Nanobody substitutions against a Rhizobiaceae copper chaperone

The target was a copper chaperone from Rhizobiaceae.

Target sequence: MYEFDIPNMTCGHCAGTVKKAIEQADPAASSIIDVGTRKAKIETSVSPEAMAAAINDAGYPTTFKSV

Starting nanobody, numbered sequentially along the chain: QVQLVESGGALVQPGGSLRLSCAASGFTFEDSSMRWYRQAPGKEREWVAAINSSGDGTTYEDSVKGRFTISRDDARNTVYLQMNSLKPEDTAVYYCAAVTLVSDERRLILKDYYHWGQGTQVTVSS

The predicted pose of the binder on its target:
Amino acid sequence: MYEFDIPNMTCGHCAGTVKKAIEQADPAASSIIDVGTRKAKIETSVSPEAMAAAINDAGYPTTFKSV
Amino acid sequence: QVQLVESGGALVQPGGSLRLSCAASGFTFEDSSMRWYRQAPGKEREWVAAINSSGDGTTYEDSVKGRFTISRDDARNTVYLQMNSLKPEDTAVYYCAAVTLVSDERRLILKDYYHWGQGTQVTVSS
Repeated sequence: MYEFDIPNMTCGHCAGTVKKAIEQADPAASSIIDVGTRKAKIETSVSPEAMAAAINDAGYPTTFKSV
Repeated sequence: QVQLVESGGALVQPGGSLRLSCAASGFTFEDSSMRWYRQAPGKEREWVAAINSSGDGTTYEDSVKGRFTISRDDARNTVYLQMNSLKPEDTAVYYCAAVTLVSDERRLILKDYYHWGQGTQVTVSS
């Protein structure tokens, strides 16, 4: 499981867009998206690099760490 | 009210084929990812296949890859599982799942909320 910092995710609409990006990268992924802290916890079978690339491609630059 | 109704489960011989359907209502189907799970007697429910909301992203559990195909028909609010080359180890109750977002109004936390159907029995036996 990885935690993604998504500083530009500032509202519910942004979170919805991020969620769609997560699903595009891994249709089986599970996530908890916290707009207040601008973080997402994502459980996925793809690499965190691939997941970050998908979120970045949706317009939300992100970094991650193992949690 | 979210409803998922699976159908198409049957008794089939090894090597046979079967198509499961899951009719969905009570949510915006075209915005949801859809998944199939299965639970064999005495085992935990396990993930089988998933399809993203646009329908162009699919993924499969390794033991079914190449044999099972998930698809969706947004006009009919239906997800399908085409099962080919069936084996006795595929015997299980198959469940459709829809994943929707729920929010915590206090913190704007969005998390996956799973809705489940009642399941359809698939039995692969000589």

All structures and outcomes here are computational predictions, and none was confirmed by experiment.

Once S33T was in the sequence, predicted affinity was higher. The serine, in the binder's CDR1, had only grazed target E23, whereas threonine hydrogen-bonded to it and packed against target P27. The extra methyl probably added contact while orienting the hydroxyl. Binder D31 also gained a salt bridge to target K20, and binder Y114 lost its hydrogen bond to target S30. This variant became the parent, the design on which further substitutions were made.

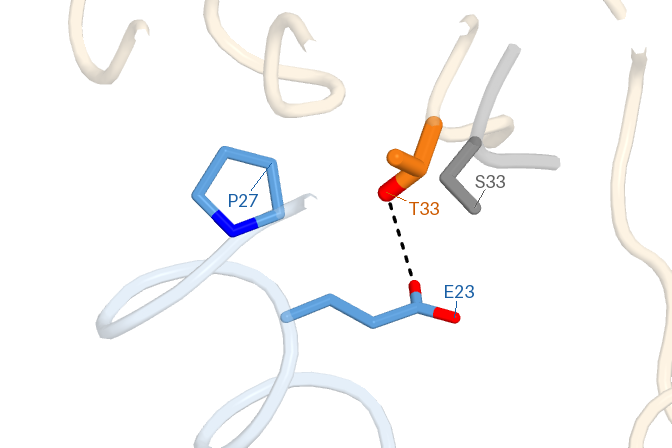
S33T with target E23 and P27, showing the old side chain in gray, the new one in orange and target residues in blue. Only one of the repeated predictions is pictured each time, with dashes for its possible hydrogen bonds; only those that persist from model to model count as bonds in the text.

Modelling R35S suggested far poorer binding. In the parent, this CDR1 arginine hydrogen-bonded to the backbone of target P27 and A29 and lay against A28 between them. With serine, the complex could not be placed reliably, plausibly because so short a side chain could not reach that loop. The parent was kept.

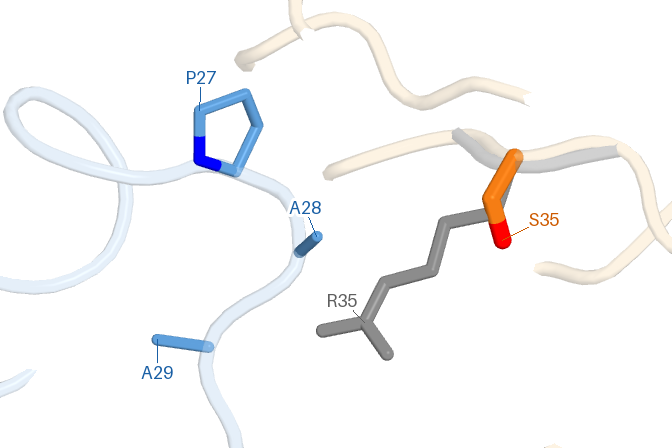
R35S overlaid on the parent's pose, with target P27, A28 and A29.

T59I was expected to weaken the complex and was dropped. The CDR2 threonine had rested on target P27 and A28, and isoleucine gave no trustworthy binding arrangement. Added bulk or the missing hydroxyl may have been responsible.

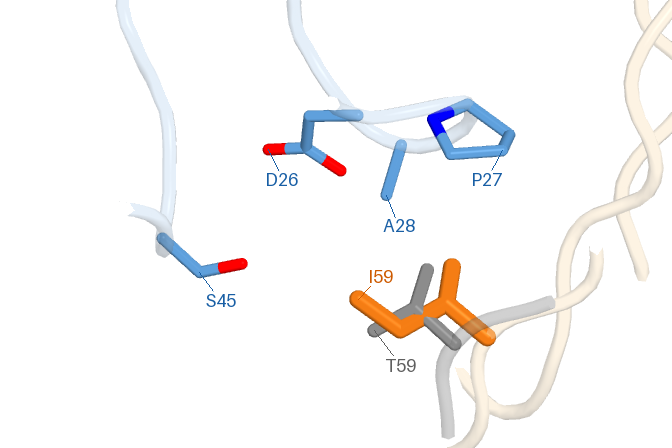
T59I with target D26, P27, A28 and S45.

For predicted binding, E30S was about neutral. Neither side chain at this CDR1 position made a consistent contact with the target, so removing the charge apparently mattered little. Glutamate stayed.

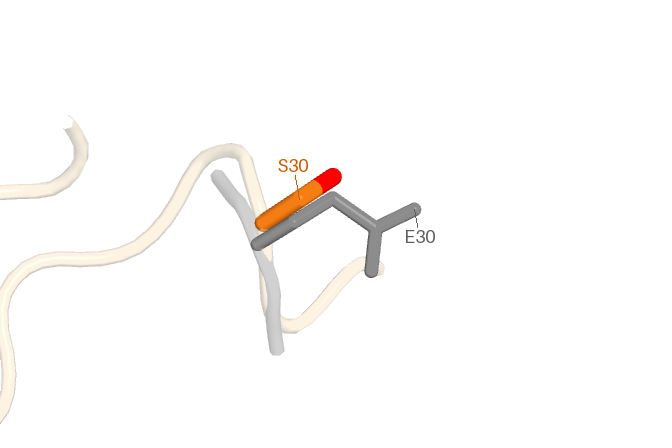
E30S on the binder, with no target residue near enough to draw.

With Y114N in the sequence, computed affinity was essentially unchanged. The CDR3 tyrosine had only brushed target S30, and asparagine found no lasting partner. Binder D31 traded its salt bridge with target K20 for a backbone hydrogen bond. The substitution was not carried forward.

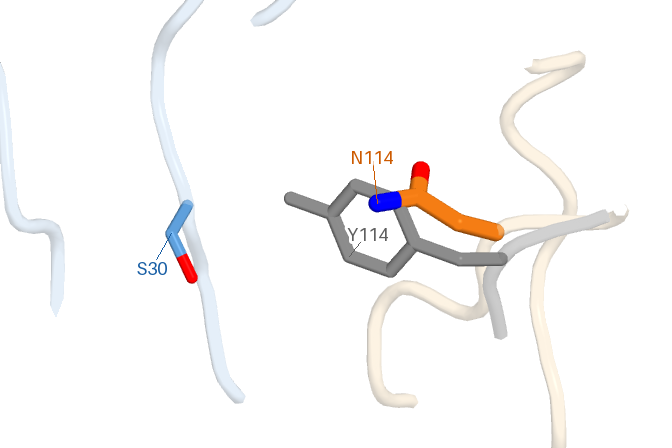
Y114N with target S30.

The prediction for D112P pointed to poorer binding, so the parent stood. This CDR3 aspartate had formed a salt bridge with target K19 and a hydrogen bond to the backbone of target S31. Proline's side chain can do neither, and its ring may also have strained the loop, though the variant's placement was too uncertain to tell.

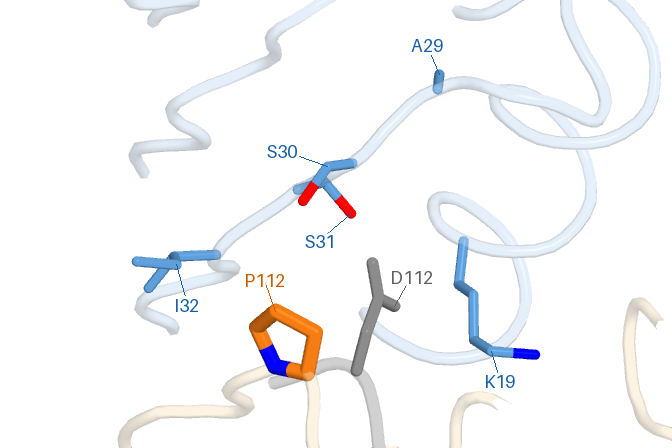
D112P with target K19, A29, S30, S31 and I32.

G57A was expected to strengthen the complex greatly. The CDR2 glycine had hardly reached target P27, while alanine packed against both Q24 and P27 of the target. Binder N52 also settled against target E23, although the salt bridge from binder D31 to target K20 disappeared. The methyl seemingly filled a small gap where the target's helix runs into a loop. This became the parent.

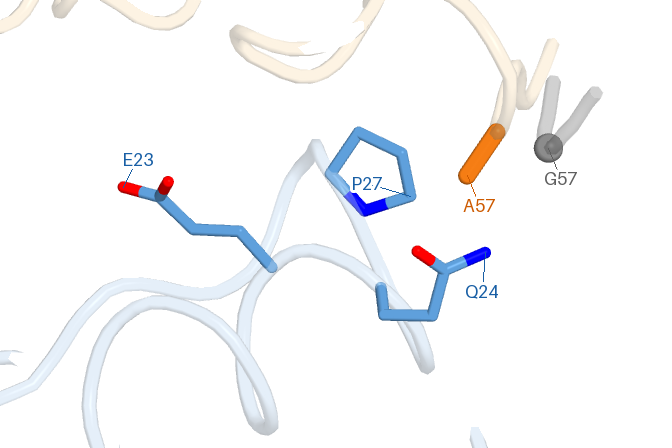
G57A with target E23, Q24 and P27.

For modelled binding, A57Y was highly detrimental. Tyrosine still touched target P27 but gave up the packing against target Q24, and binder N52 no longer rested on target E23. A space that suited a methyl was probably too tight for an aromatic ring. Alanine was retained.

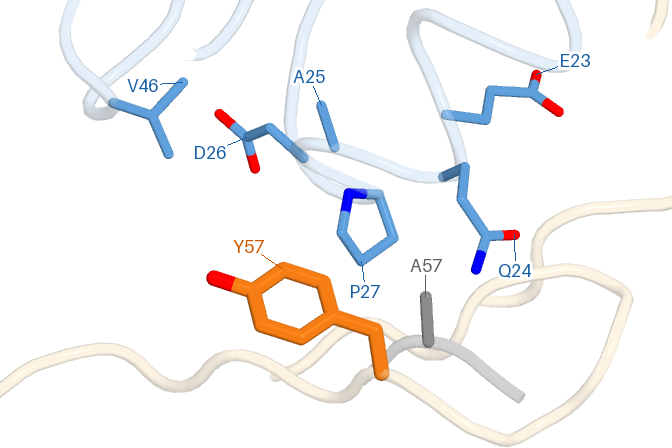
A57Y with target E23 through P27 and V46.

Once S53M+T58Y+L108Y was introduced, predicted affinity was lower. In CDR2, M53 packed against target K20 where serine had skimmed target E23, and position 58 stayed at the fringe of target P27. In CDR3, Y108 kept leucine's packing and backbone hydrogen bond with target V35. These contacts did not explain the decline, and no single substitution could be blamed. All three were discarded.

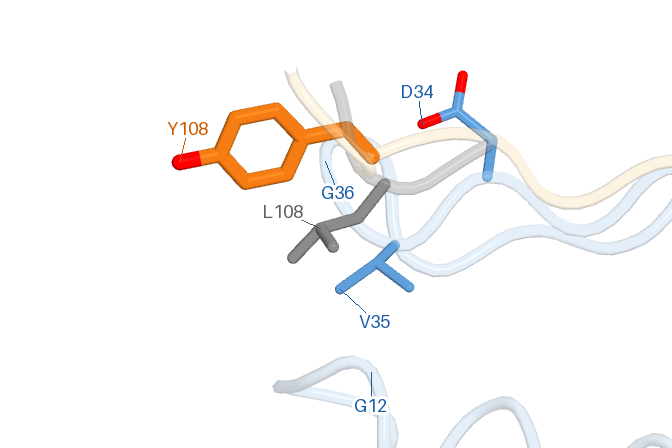
L108Y with target G12, D34, V35 and G36.

Modelling T33R suggested poorer binding. Arginine replaced threonine's hydrogen bond to target E23 with a salt bridge and packing, and reached the backbone of target A29, while binder S53 gained a hydrogen bond to target E23. However, the new positive charge sat near target K19, and binder R35 lost its bond to the target P27 backbone. Those costs apparently outweighed the gains, and threonine stayed.

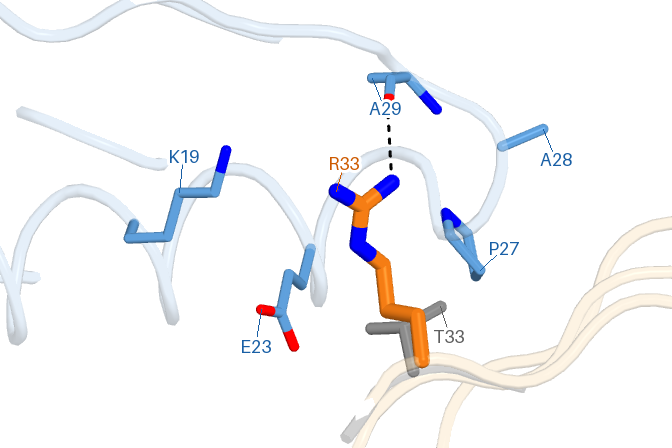
T33R with target K19, E23, P27, A28 and A29.

I51A+N52L+D112S was expected to weaken the complex severely and was set aside. No dependable pose emerged. In the parent, binder I51 had scarcely met target P27, but binder N52 packed against target E23 and P27 and hydrogen-bonded to target Q24, while binder D112 paired with target K19. Removing polar anchors from CDR2 and CDR3 together was a plausible cause, though the effects could not be separated.

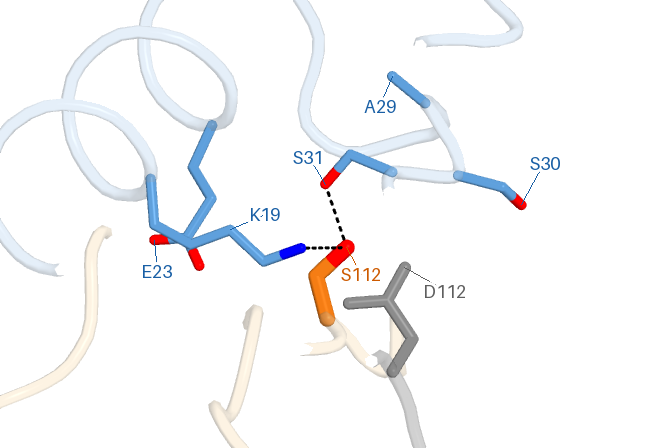
D112S with target K19, E23, A29, S30 and S31.

For computed binding, A50I was very harmful. Like alanine, isoleucine at this CDR2 position lay against target P27 and A28, and binder D31 regained its salt bridge to target K20. Yet binder R35 lost its whole grip on target P27, A28 and A29. The larger, branched side chain probably crowded the arginine off the loop. The parent was kept.

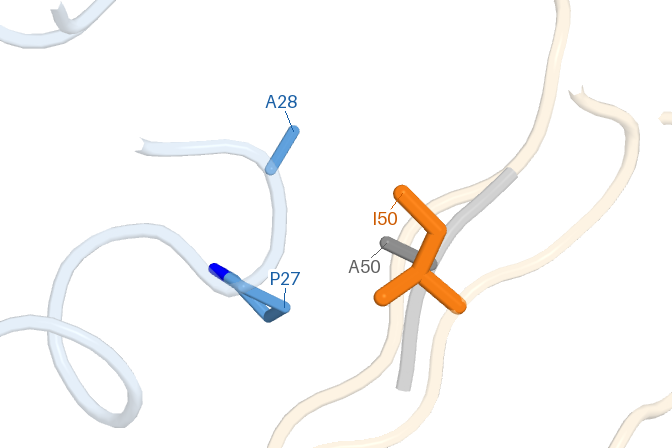
A50I with target P27 and A28.

With T33K in place, predicted affinity was much lower, and the variant was dropped. Lysine packed against target E23 and bonded to the target A29 backbone, and binder S53 again hydrogen-bonded to target E23. Like arginine, it brought positive charge near target K19, but without a compensating salt bridge, which may explain the larger penalty. Binder D112 also lost its bond to the target S31 backbone.

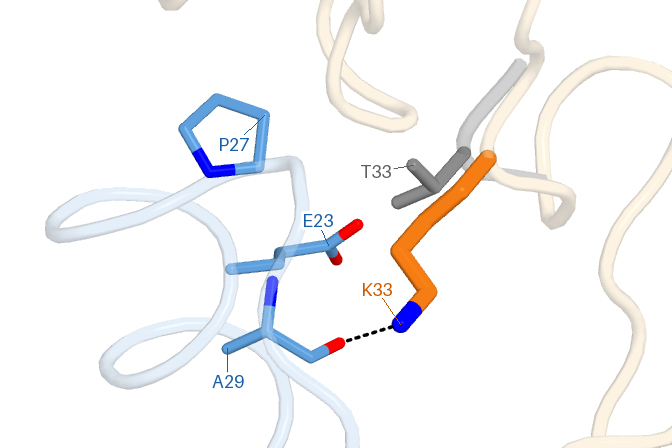
T33K with target E23, P27 and A29.

The calculation for N52M indicated far poorer binding. Asparagine had fitted against target E23 and P27 while hydrogen-bonding to target Q24. Methionine is longer and lacks the amide, so it likely suited this compact polar site badly, although there was no reliable pose to inspect. Asparagine remained.

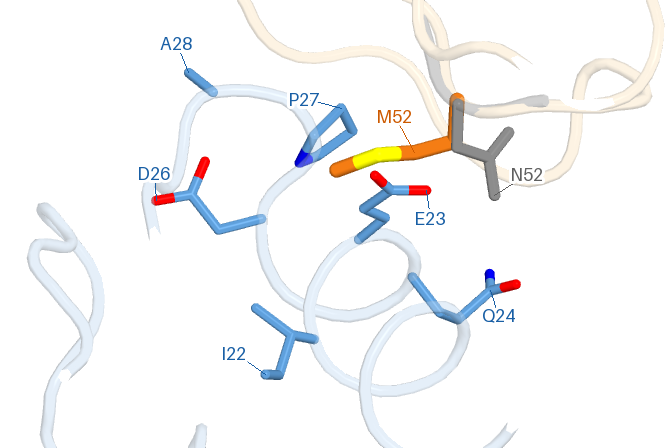
N52M overlaid on the parent's pose, with target I22, E23, Q24, D26, P27 and A28.

D112G was expected to weaken the complex sharply and was not kept. Glycine lost the salt bridge to target K19 and made only glancing contact with target S31, while binder T33 went from hydrogen-bonding to target E23 to merely packing against it. Together with the proline result, this suggested that the carboxylate itself mattered.

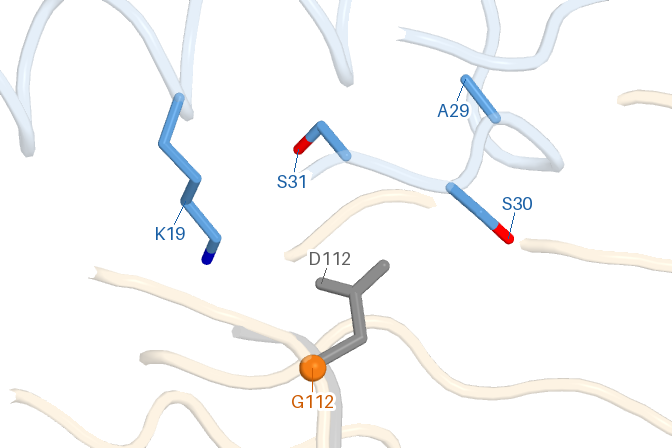
D112G with target K19, A29, S30 and S31.

For predicted binding, R35V was detrimental. Valine made no persistent target contact, and new packing between binder L110 and target I33 did not make up the difference. As with serine, the likely problem was losing arginine's reach and hydrogen-bond donors. Arginine stayed.

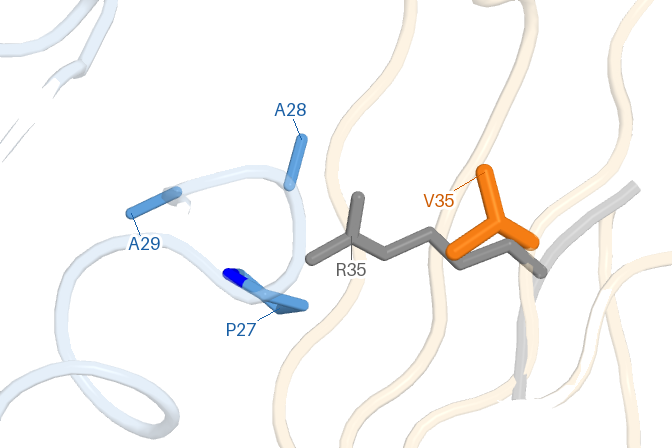
R35V with target P27, A28 and A29.

Once L108E+L110I+K111R was in CDR3, computed affinity was higher, and this became the parent. The backbone hydrogen bonds from binder positions 108 and 110 to target V35 and I33 survived, but their respective packing against target V35 and A15 was lost. R111 only skimmed target S31 and I32, where lysine had packed against the latter. Binder S53 gained a hydrogen bond to target K20. The contacts did not clearly explain the gain, which belonged to the set as a whole.

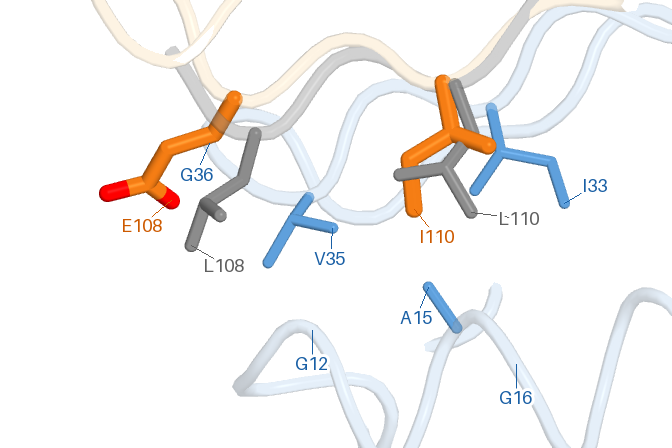
L108E+L110I with target G12, A15, G16, I33, V35 and G36.

Modelling D56T+Y114I suggested better binding, and both substitutions were kept. In CDR2, threonine hydrogen-bonded to target Q24 just as aspartate had. In CDR3, isoleucine lacked even tyrosine's marginal contact with target S30. Shedding a negative charge near the helix bearing target E23 might have helped, but the contacts showed no clear cause and neither substitution was tested alone.

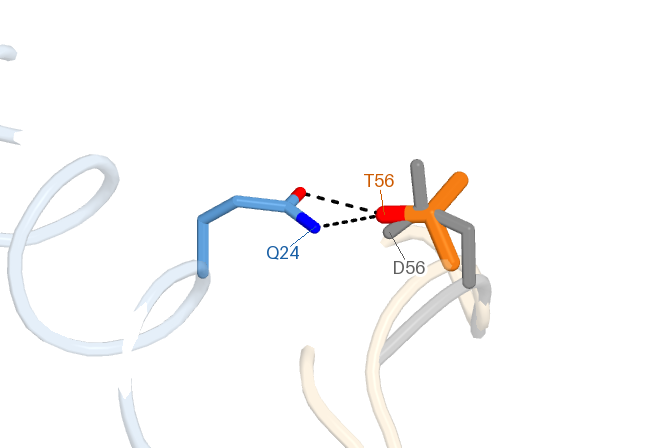
D56T with target Q24.

The best design overall carried S33T+D56T+G57A+L108E+L110I+K111R+Y114I. It had a confidently modelled interface and was predicted to bind far better than the starting nanobody.

Final sequence: QVQLVESGGALVQPGGSLRLSCAASGFTFEDSTMRWYRQAPGKEREWVAAINSSGTATTYEDSVKGRFTISRDDARNTVYLQMNSLKPEDTAVYYCAAVTLVSDERREIIRDYIHWGQGTQVTVSS

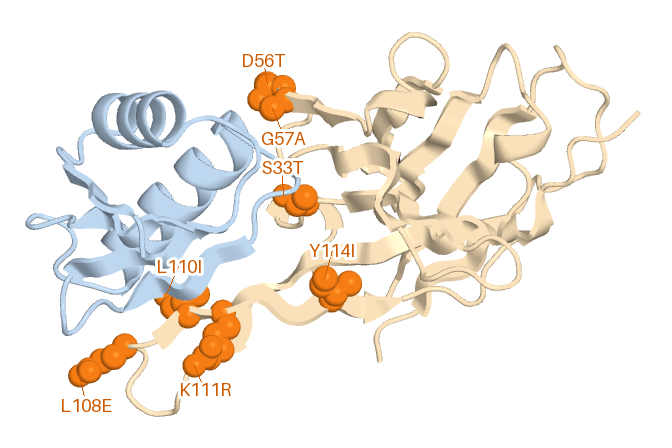
The final complex, with the target in pale blue, the binder in pale orange and side chains that differ from the start as orange spheres.

The predictions favored a binder that fitted closely around the target's P27 to A29 loop and the neighboring helix. On the binder, that meant a long hydrogen-bond donor, R35, for the loop backbone, with W47, A50 and T59 packed around the loop. Compact polar side chains served the helix: binder T33 bonded to target E23, and binder N52 and T56 to target Q24. At binder position 57, alanine was much preferred to either glycine or tyrosine.

In CDR3, the predictions favored a carboxylate at 112, facing target K19 and the S31 backbone. Binder positions 108 and 110 paired with target V35 and I33 through the main chain and kept those bonds with different side chains. In the final model, binder L101, I109 and R111 added packing against target K19, D34 and I32, respectively. Binder positions 30 and 114 appeared to contribute little directly.

The changes to avoid in the binder, by these predictions, were shortening R35, removing the D112 carboxylate, placing a positive charge at 33 near target K19, and putting bulky hydrophobic side chains at 50, 52, 57 or 59.